# Reading a minibinder's interface with a PAS domain protein

The starting design is a helical minibinder of 90 residues, modelled against a PAS domain-containing protein from Alphaproteobacteria. All structures and binding effects described here come from computation, and none has been measured.

Target sequence: MTANTFANMRWDFDETCIPWEGGRRTYALWASKLRDEKLPGRHDFSPKDLSASVLPTIMLVDVISNPTSFTVRLAGTGIAHMMGRDPTGMDVASLRGGDVLQARFTALLDGAQPYLALDRPTPWQHEEHPTYHVLALPLARDGENIDMLMLNLHFPGAAKG

Starting binder sequence: MSFEEAVEKAMTKKFLVTFFEYAKRYLKKEGLEDSEAYQILKDKDFKKLSYKELVKLVVEIFDKGLDDDDIIERLEWKYGIDVEYYQENR

In silico complex, binder last:
């Protein structure tokens, strides 16, 4: 695990720090469901509460305890396109770039708070999108023990000028 | 817009094949081989079906009373089809 694993990550941010509209919407929805420092659970959200433009870039990740591991529960069609496959059911550690993702998700669990990561190298071969942004949000069905992550990804175009 | 039209708007042939492979695998894993949905899906080679046949297959599964929460979650969260609306207006 290198110091670059956590490069460009922010743990203490608000909606105004998120440079893409889908991330701002996802964060605002998540924040609206917080109750007395208790995390929202998956069932607090309907996909109708997000826009059709956001759903293709949503990923849900199951958190498995003892030992801690992460499994892709579903990935929006835009993420599956970028990965070149539907990652449903895969262990996150087995994905391309998955060791970095697992380390970041583990750090999220330790701090019990969202993270924002900007300008991360895209681990999948895609010339039009060399970097991407990610918002990662913890979910807990019991309000305390994180059992799922909701991610929103953004794939800006390659910088050309 | 009908449920069929909603499926056509949201799903390509590739998405439909992927969805049915997931649904069949999921239903078997959950011990739901006796379900009507699984019995409809079990002997099909989805890659050999035409787009129109695949769309009609989703409609058939829906008309037979699709009620599995994980399959509905996938249609709604991954493919953006408002299944709840069409169930309420069936």
């Amino acid at each position: 695990m290198t110091a670059n694993t956590f490069a460009n990550m922010r743990w203490d941010f608000d909606e105004t720090c998120i440079p893409w509209e889908g991330g701002r919407r996802t964060y605002a929805l998540w924040a609206s469901k917080l109750r007395d420092e208790k995390l929202p659970g998956r069932h607090d959200f309907s996909p109708k509460d997000l826009s059709a433009s956001v759903l293709p870039t949503i990923m849900l990740v199951d958190v498995i305890s003892n030992p801690t591991s992460f499994t892709v529960r579903l990935a929006g069609t835009g993420i599956a396109h970028m990965m070149g496959r539907d990652p449903t059911g895969m262990d996150v550690a087995s994905l391309r770039g998955g060791d970095v993702l697992q380390a970041r998700f583990t750090a999220l669990l330790d701090g019990a708070q969202p993270y924002l990561a900007l300008d991360r190298p895209t681990p999948w071969q895609h010339e039009e999108h060399p970097t991407y942004h990610v918002l990662a949000l913890p979910l807990a069905r019991d309000g305390e023990n994180i059992d799922m992550l909701m991610l929103n990804l953004h794939f800006p175009g390659a910088a050309k000028g | 817009m009908s449920f069929e039209e909603a499926v056509e708007k949201a799903m390509t042939k590739k998405f439909l094949v992927t969805f049915f492979e997931y649904a069949k695998r999921y239903l078997k894993k959950e011990g739901l081989e006796d379900s009507e949905a699984y019995q409809i899906l079990k002997d099909k080679d989805f890659k050999k079906l035409s787009y129109k046949e695949l769309v009609k297959l989703v409609v058939e599964i829906f008309d037979k009373g699709l009620d599995d929460d994980d399959i509905i979650e996938r249609l709604e969260w991954k493919y953006g089809i408002d299944v709840e609306y069409y169930q309420e207006n069936r």

The binder rests mainly on its fifth helix. There, W77 sits among the target's R42, F45, P47, L50, I58, L60, L74 and M150, a largely nonpolar pocket. Binder D70 forms a salt bridge with target R73, binder E73 pairs with the target's R42 and R73, and binder R74 and K78 both pair with target D86.

From the binder's second helix, F15, T18 and Y22 lie against the target's T77, D86 and T88, respectively. Binder Y79 also touches target T77, and the binder's loop residue D82 pairs with target K48. Each trial alters the incumbent, the best design so far, and is compared with it.

## D to E at position 70, E to S at position 84

What follows from a longer acid in the fifth helix and a serine in the sixth? Computed binding goes down, and the starting design stays. Binder D70 pairs with target R73, whereas E70 finds no steady partner. Position 84 has none before or after, and binder Y22 and R74 each lose a contact with target T88. Keeping a charge evidently need not keep a salt bridge, though either replacement could contribute to the decline.

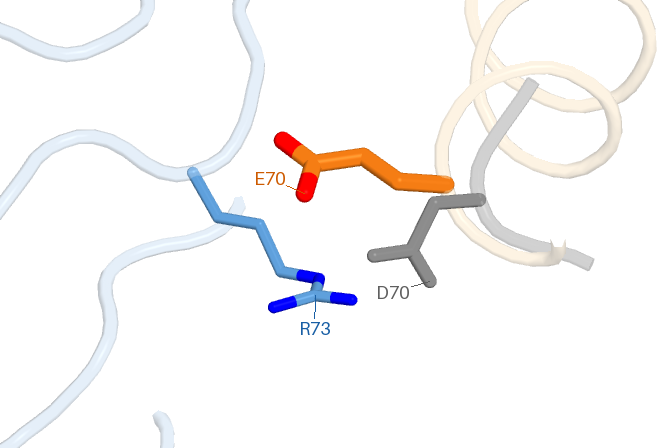
D to E at binder position 70 beside target R73, with the old side chain gray, the new one orange and target residues blue. Dashes in these pictures mark polar contacts in a single prediction; the text counts only contacts that most of the models share.

## K to N at position 78

How does a shorter, neutral side chain fare here? Computed binding is about the same, so the incumbent keeps its lysine. N78 gives up the salt bridge with target D86 and the contact with target T77, but keeps the hydrogen bond to the target's A75 backbone and leans on target L74. A positive charge therefore seems dispensable here.

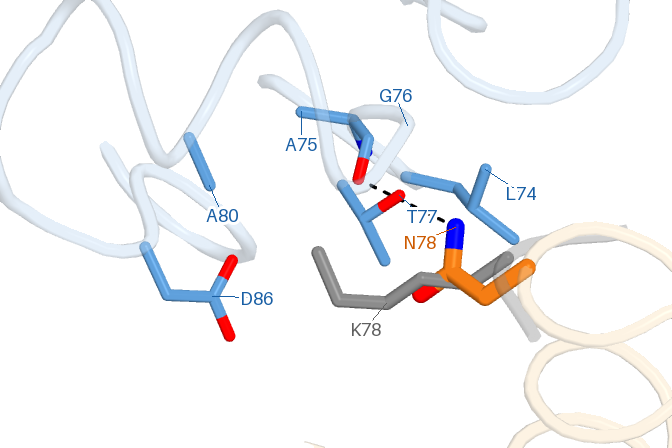
K to N at binder position 78, with target L74, A75, T77 and D86.

## K to E at position 78

And if that charge is reversed? This time computed binding goes down, and the replacement is dropped. E78 hydrogen-bonds to the target's A75 backbone and T88, but it also places a negative charge near target D86. Since neutral asparagine is tolerated, repulsion is the likely cost, and the added hydrogen bond does not appear to repay it.

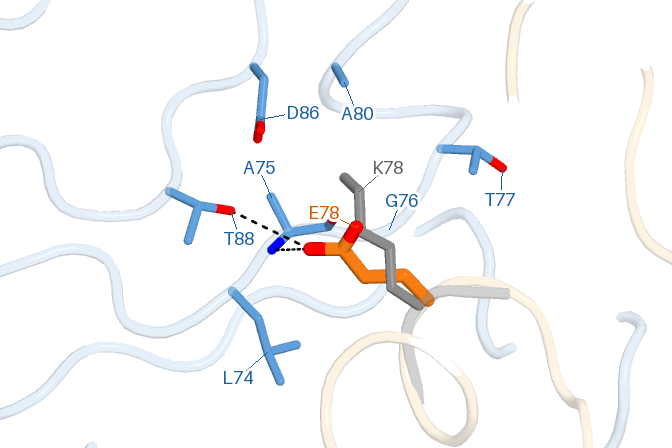
K to E at binder position 78, with target L74, A75, D86 and T88.

## F to Y at position 15, K to W at position 78

What do a tyrosine in the second helix and a tryptophan in the fifth bring? Computed binding goes down sharply, and neither is kept. Both original residues touch target T77, but the variant has no reliable placement from which to read new contacts. Tryptophan may be too bulky for the lysine's spot, although this pair cannot separate the two effects.

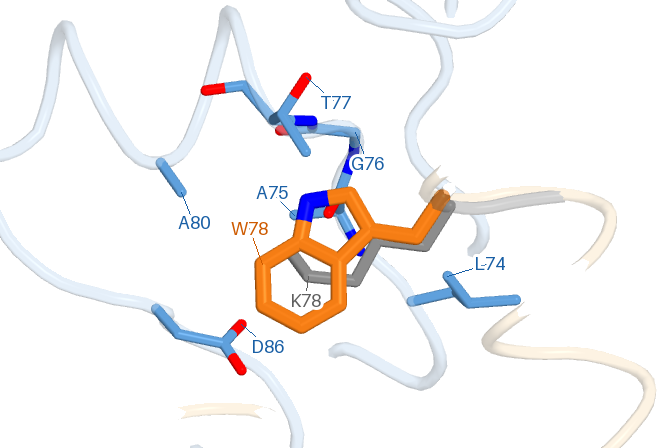
K to W at binder position 78, with target L74, A75, T77 and D86.

## F to Y at position 15, E to Y at position 73

Does the same tyrosine behave differently alongside another at position 73? Again computed binding goes far down, leaving the incumbent in place, and the model cannot settle how the proteins meet. Tyrosine lacks the charge with which binder E73 engages the target's R42 and R73. That is a plausible cause, but position 15 changes too.

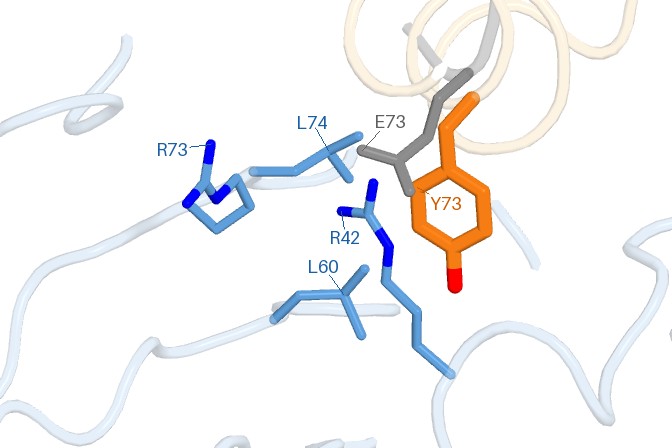
E to Y at binder position 73, with target R42, L60, R73 and L74.

## E to A at position 73

What happens with alanine alone at this position? Computed binding goes down steeply, so the glutamate stays. No dependable pose emerges. Alanine can neither pair with the target's arginines nor reach far along target L74, and because this replacement comes alone, it shows how much the prediction depends on binder E73.

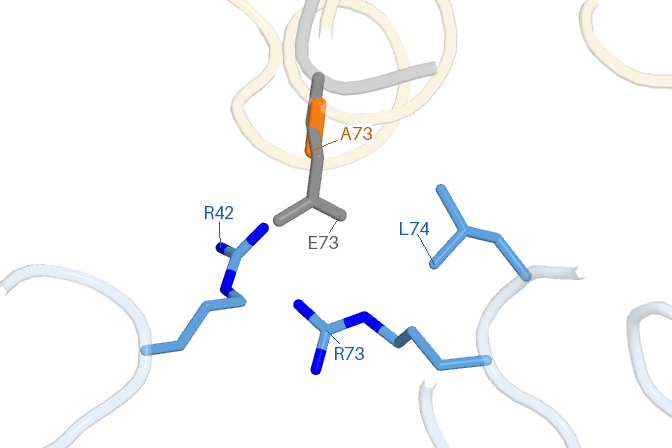
E to A at binder position 73, with target R42, R73 and L74.

## G to S at position 80, D to T at position 82

How does the loop after the fifth helix take two small hydroxyl-bearing residues? The pair sends computed binding far down and is discarded. In the incumbent, G80 grazes target L55 and D82 pairs with target K48; the variant's position is uncertain. Losing that salt bridge could matter, as could a change in loop shape.

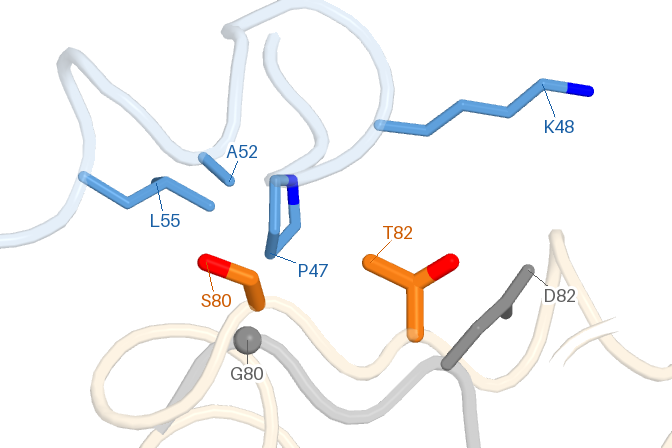
G to S at binder position 80 and D to T at 82, with target P47, K48, A52 and L55.

## W to F at position 77, E to Q at position 84

What comes of a smaller aromatic ring together with a neutralized acid? Computed binding goes down, and the incumbent holds. The new contacts cannot be read with confidence. Binder E84 has no steady partner while W77 fills the target's pocket, so an underfilled pocket is the more natural explanation, though it is not isolated here.

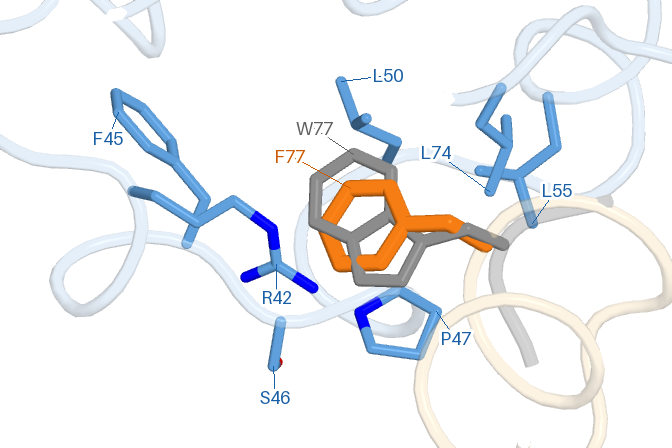
W to F at binder position 77, with target R42, F45, P47, L50 and L74.

## E to D at position 73

Is a shorter acid equivalent to glutamate? Computed binding goes down by a wide margin, and E73 remains. Aspartate keeps the charge yet yields no trustworthy pose. Together with the alanine and tyrosine trials, this suggests that the target's R42 and R73 call for both a negative charge and enough reach to deliver it.

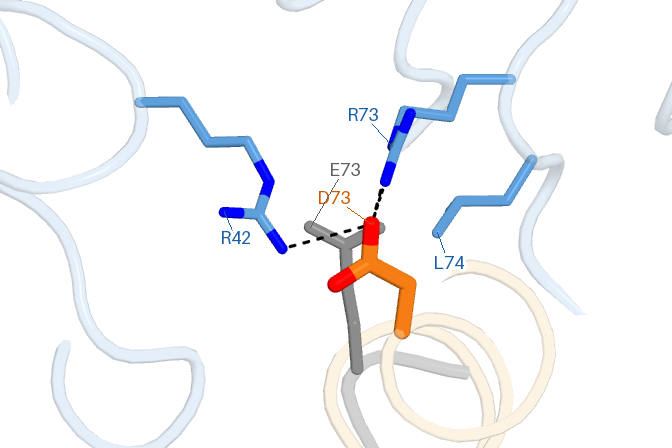
E to D at binder position 73, with target R42, R73 and L74.

## T to N at position 12, G to Q at position 80

What do amide side chains do in these two loops? Computed binding goes up, and the variant becomes the incumbent. Where glycine only brushes target L55, Q80 lies against the target's A52 and L55, and binder W77 now meets L55 as well. Position 12 makes no steady contact in either form. Better coverage of the pocket's edge probably helps, but the gain belongs to the pair.

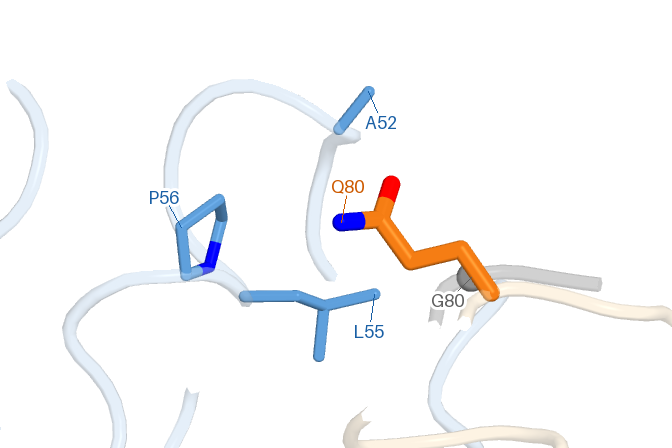
G to Q at binder position 80, with target A52, L55 and P56.

## Y to K at position 22

Can lysine stand in for this tyrosine of the second helix? With it, computed binding goes down heavily, so Y22 is retained. The ring rests on target T88, while K22 holds nothing steadily. Binder F15 also leaves target T77, and binder R74 loses its bonds to target D86 and T88. Although binder E73 gains some packing, the wider losses suggest that the tyrosine steadies this whole flank.

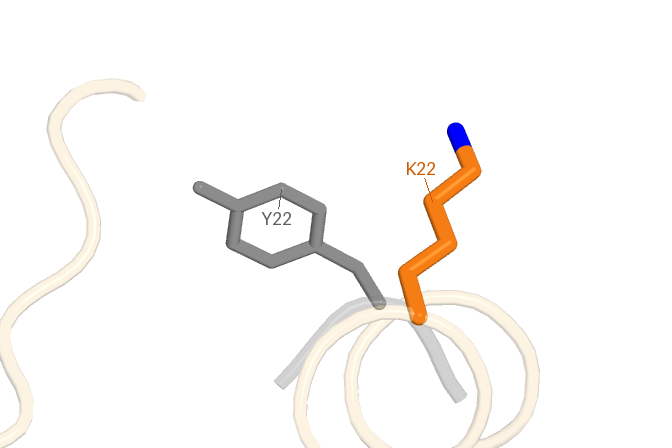
Y to K at binder position 22, with the old binder laid onto the new pose and no target residue near enough to draw.

## F to Y at position 15, R to Q at position 74

Where does tyrosine at 15 lead when paired with glutamine at 74? Computed binding goes up, and both are carried forward. Y15 touches target T77 just as phenylalanine does. Q74 exchanges the arginine's bonds to target D86 and T88 for a hydrogen bond to the backbone of target R73. Binder E73 gains packing against target R73 and L74, while binder K78 loses its bond to the target's A75 backbone.

The helix may sit more comfortably against the target's strand, though neither replacement can claim the gain alone. Tolerance of Y15 here also hints that its partners caused the earlier declines.

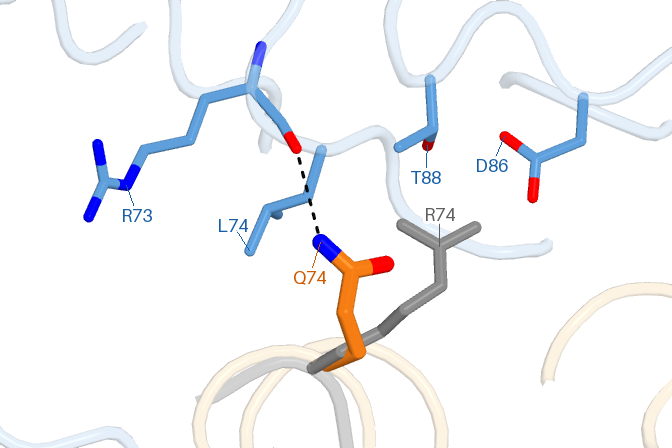
R to Q at binder position 74, with target R73, L74, D86 and T88.

## W to Y at position 77

How does tyrosine compare with tryptophan? Computed binding goes a long way down, and the incumbent stands. Y77 still touches the target's P47, L55, I58 and L74, but no longer reaches R42, F45, L50, L60 or M150. As with phenylalanine, a single ring appears too small for this pocket.

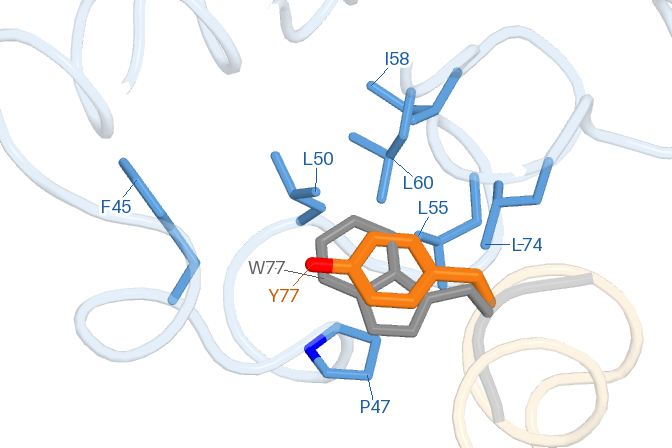
W to Y at binder position 77, with target F45, P47, L50, L55, I58, L60 and L74.

## Q to F at position 80, E to I at position 84

What is the effect of making these two positions hydrophobic? Computed binding goes down markedly, and both replacements are set aside. In the incumbent, Q80 rests on target L55 and E84 just skims target K48. The variant has no well-defined pose, so the contacts leave the cause open.

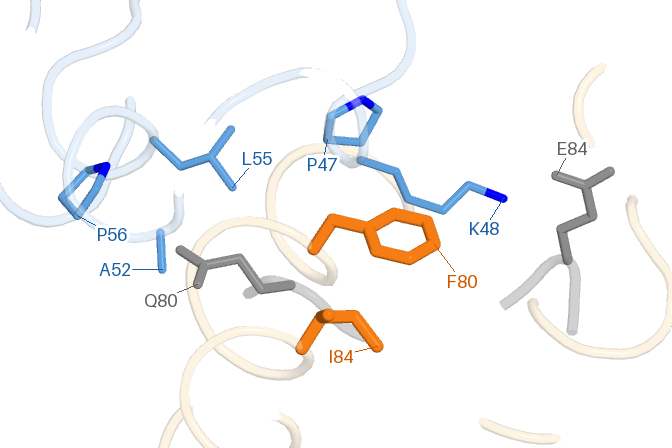
Q to F at binder position 80 and E to I at 84, with target P47, K48, A52, L55 and P56.

## Y to R at position 79, E to L at position 84

What about arginine in the fifth helix with leucine in the sixth? Here computed binding goes far down, the docking is uncertain, and the incumbent is unchanged. The pair removes a ring that lies on target T77 and makes the binder more positive, which may suit the region around target K48 poorly. Neither explanation is tested alone.

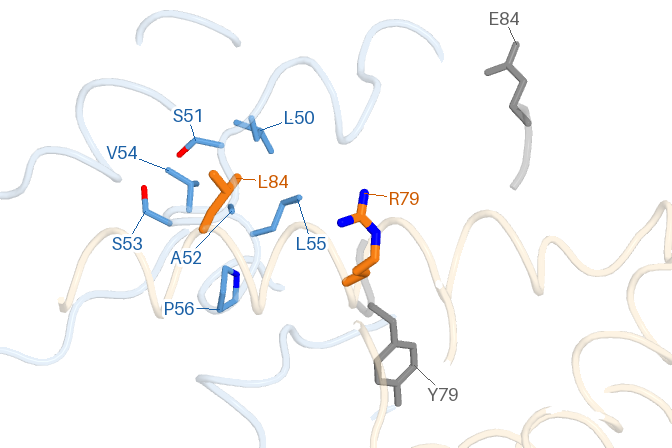
E to L at binder position 84 and Y to R at 79, laid onto the earlier design's pose, with target L50, A52, L55 and P56.

## D to R at position 70

What does reversing this charge do? Computed binding goes up, making this variant the incumbent. Binder D70 pairs with target R73, whereas R70 reaches target D62 for a new salt bridge and lies along R73. The new pairing and packing apparently outweigh having like charges close together. Glutamate, tried earlier, adds length but has the wrong charge for D62.

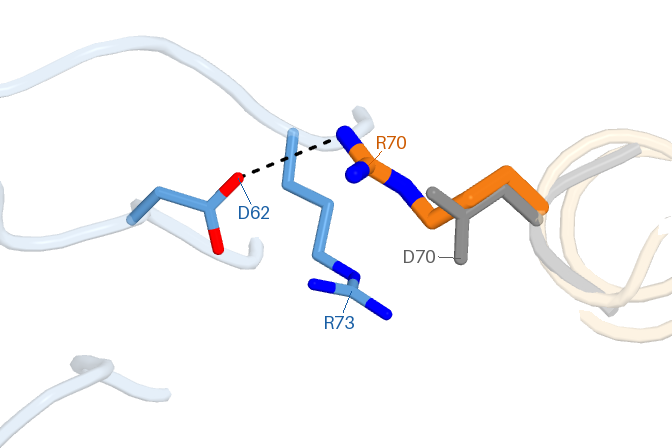
D to R at binder position 70, with target D62 and R73.

## What this target wants from a binder

The best design carries T to N at position 12, F to Y at 15, D to R at 70, R to Q at 74 and G to Q at 80. Its computed binding is far above the starting design's, and its interface is predicted with confidence.

Final binder sequence: MSFEEAVEKAMNKKYLVTFFEYAKRYLKKEGLEDSEAYQILKDKDFKKLSYKELVKLVVEIFDKGLDDDRIIEQLEWKYQIDVEYYQENR

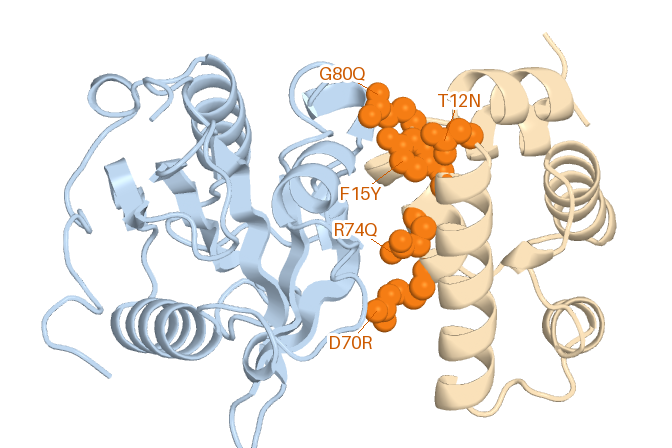
The final complex, with the target pale blue, the binder pale orange and side chains that differ from the start as orange spheres.

The predictions favor tryptophan at binder position 77 to fill the nonpolar pocket, glutamate at 73 to reach the target's R42 and R73, and tyrosine at 22 against target T88. Arginine at 70 adds a link to target D62, and position 78 accepts lysine or asparagine. With less certainty, because they are changed only in pairs, the predictions favor glutamine at binder positions 74 and 80, tyrosine at 79 and aspartate at 82 facing target K48.

They disfavor a smaller ring at binder position 77, a shorter or uncharged residue at 73, lysine at 22, and an acid at 78 beside target D86. Every pair that replaces binder E84 also lowers computed binding, so keeping it is prudent, although its own contribution is unknown.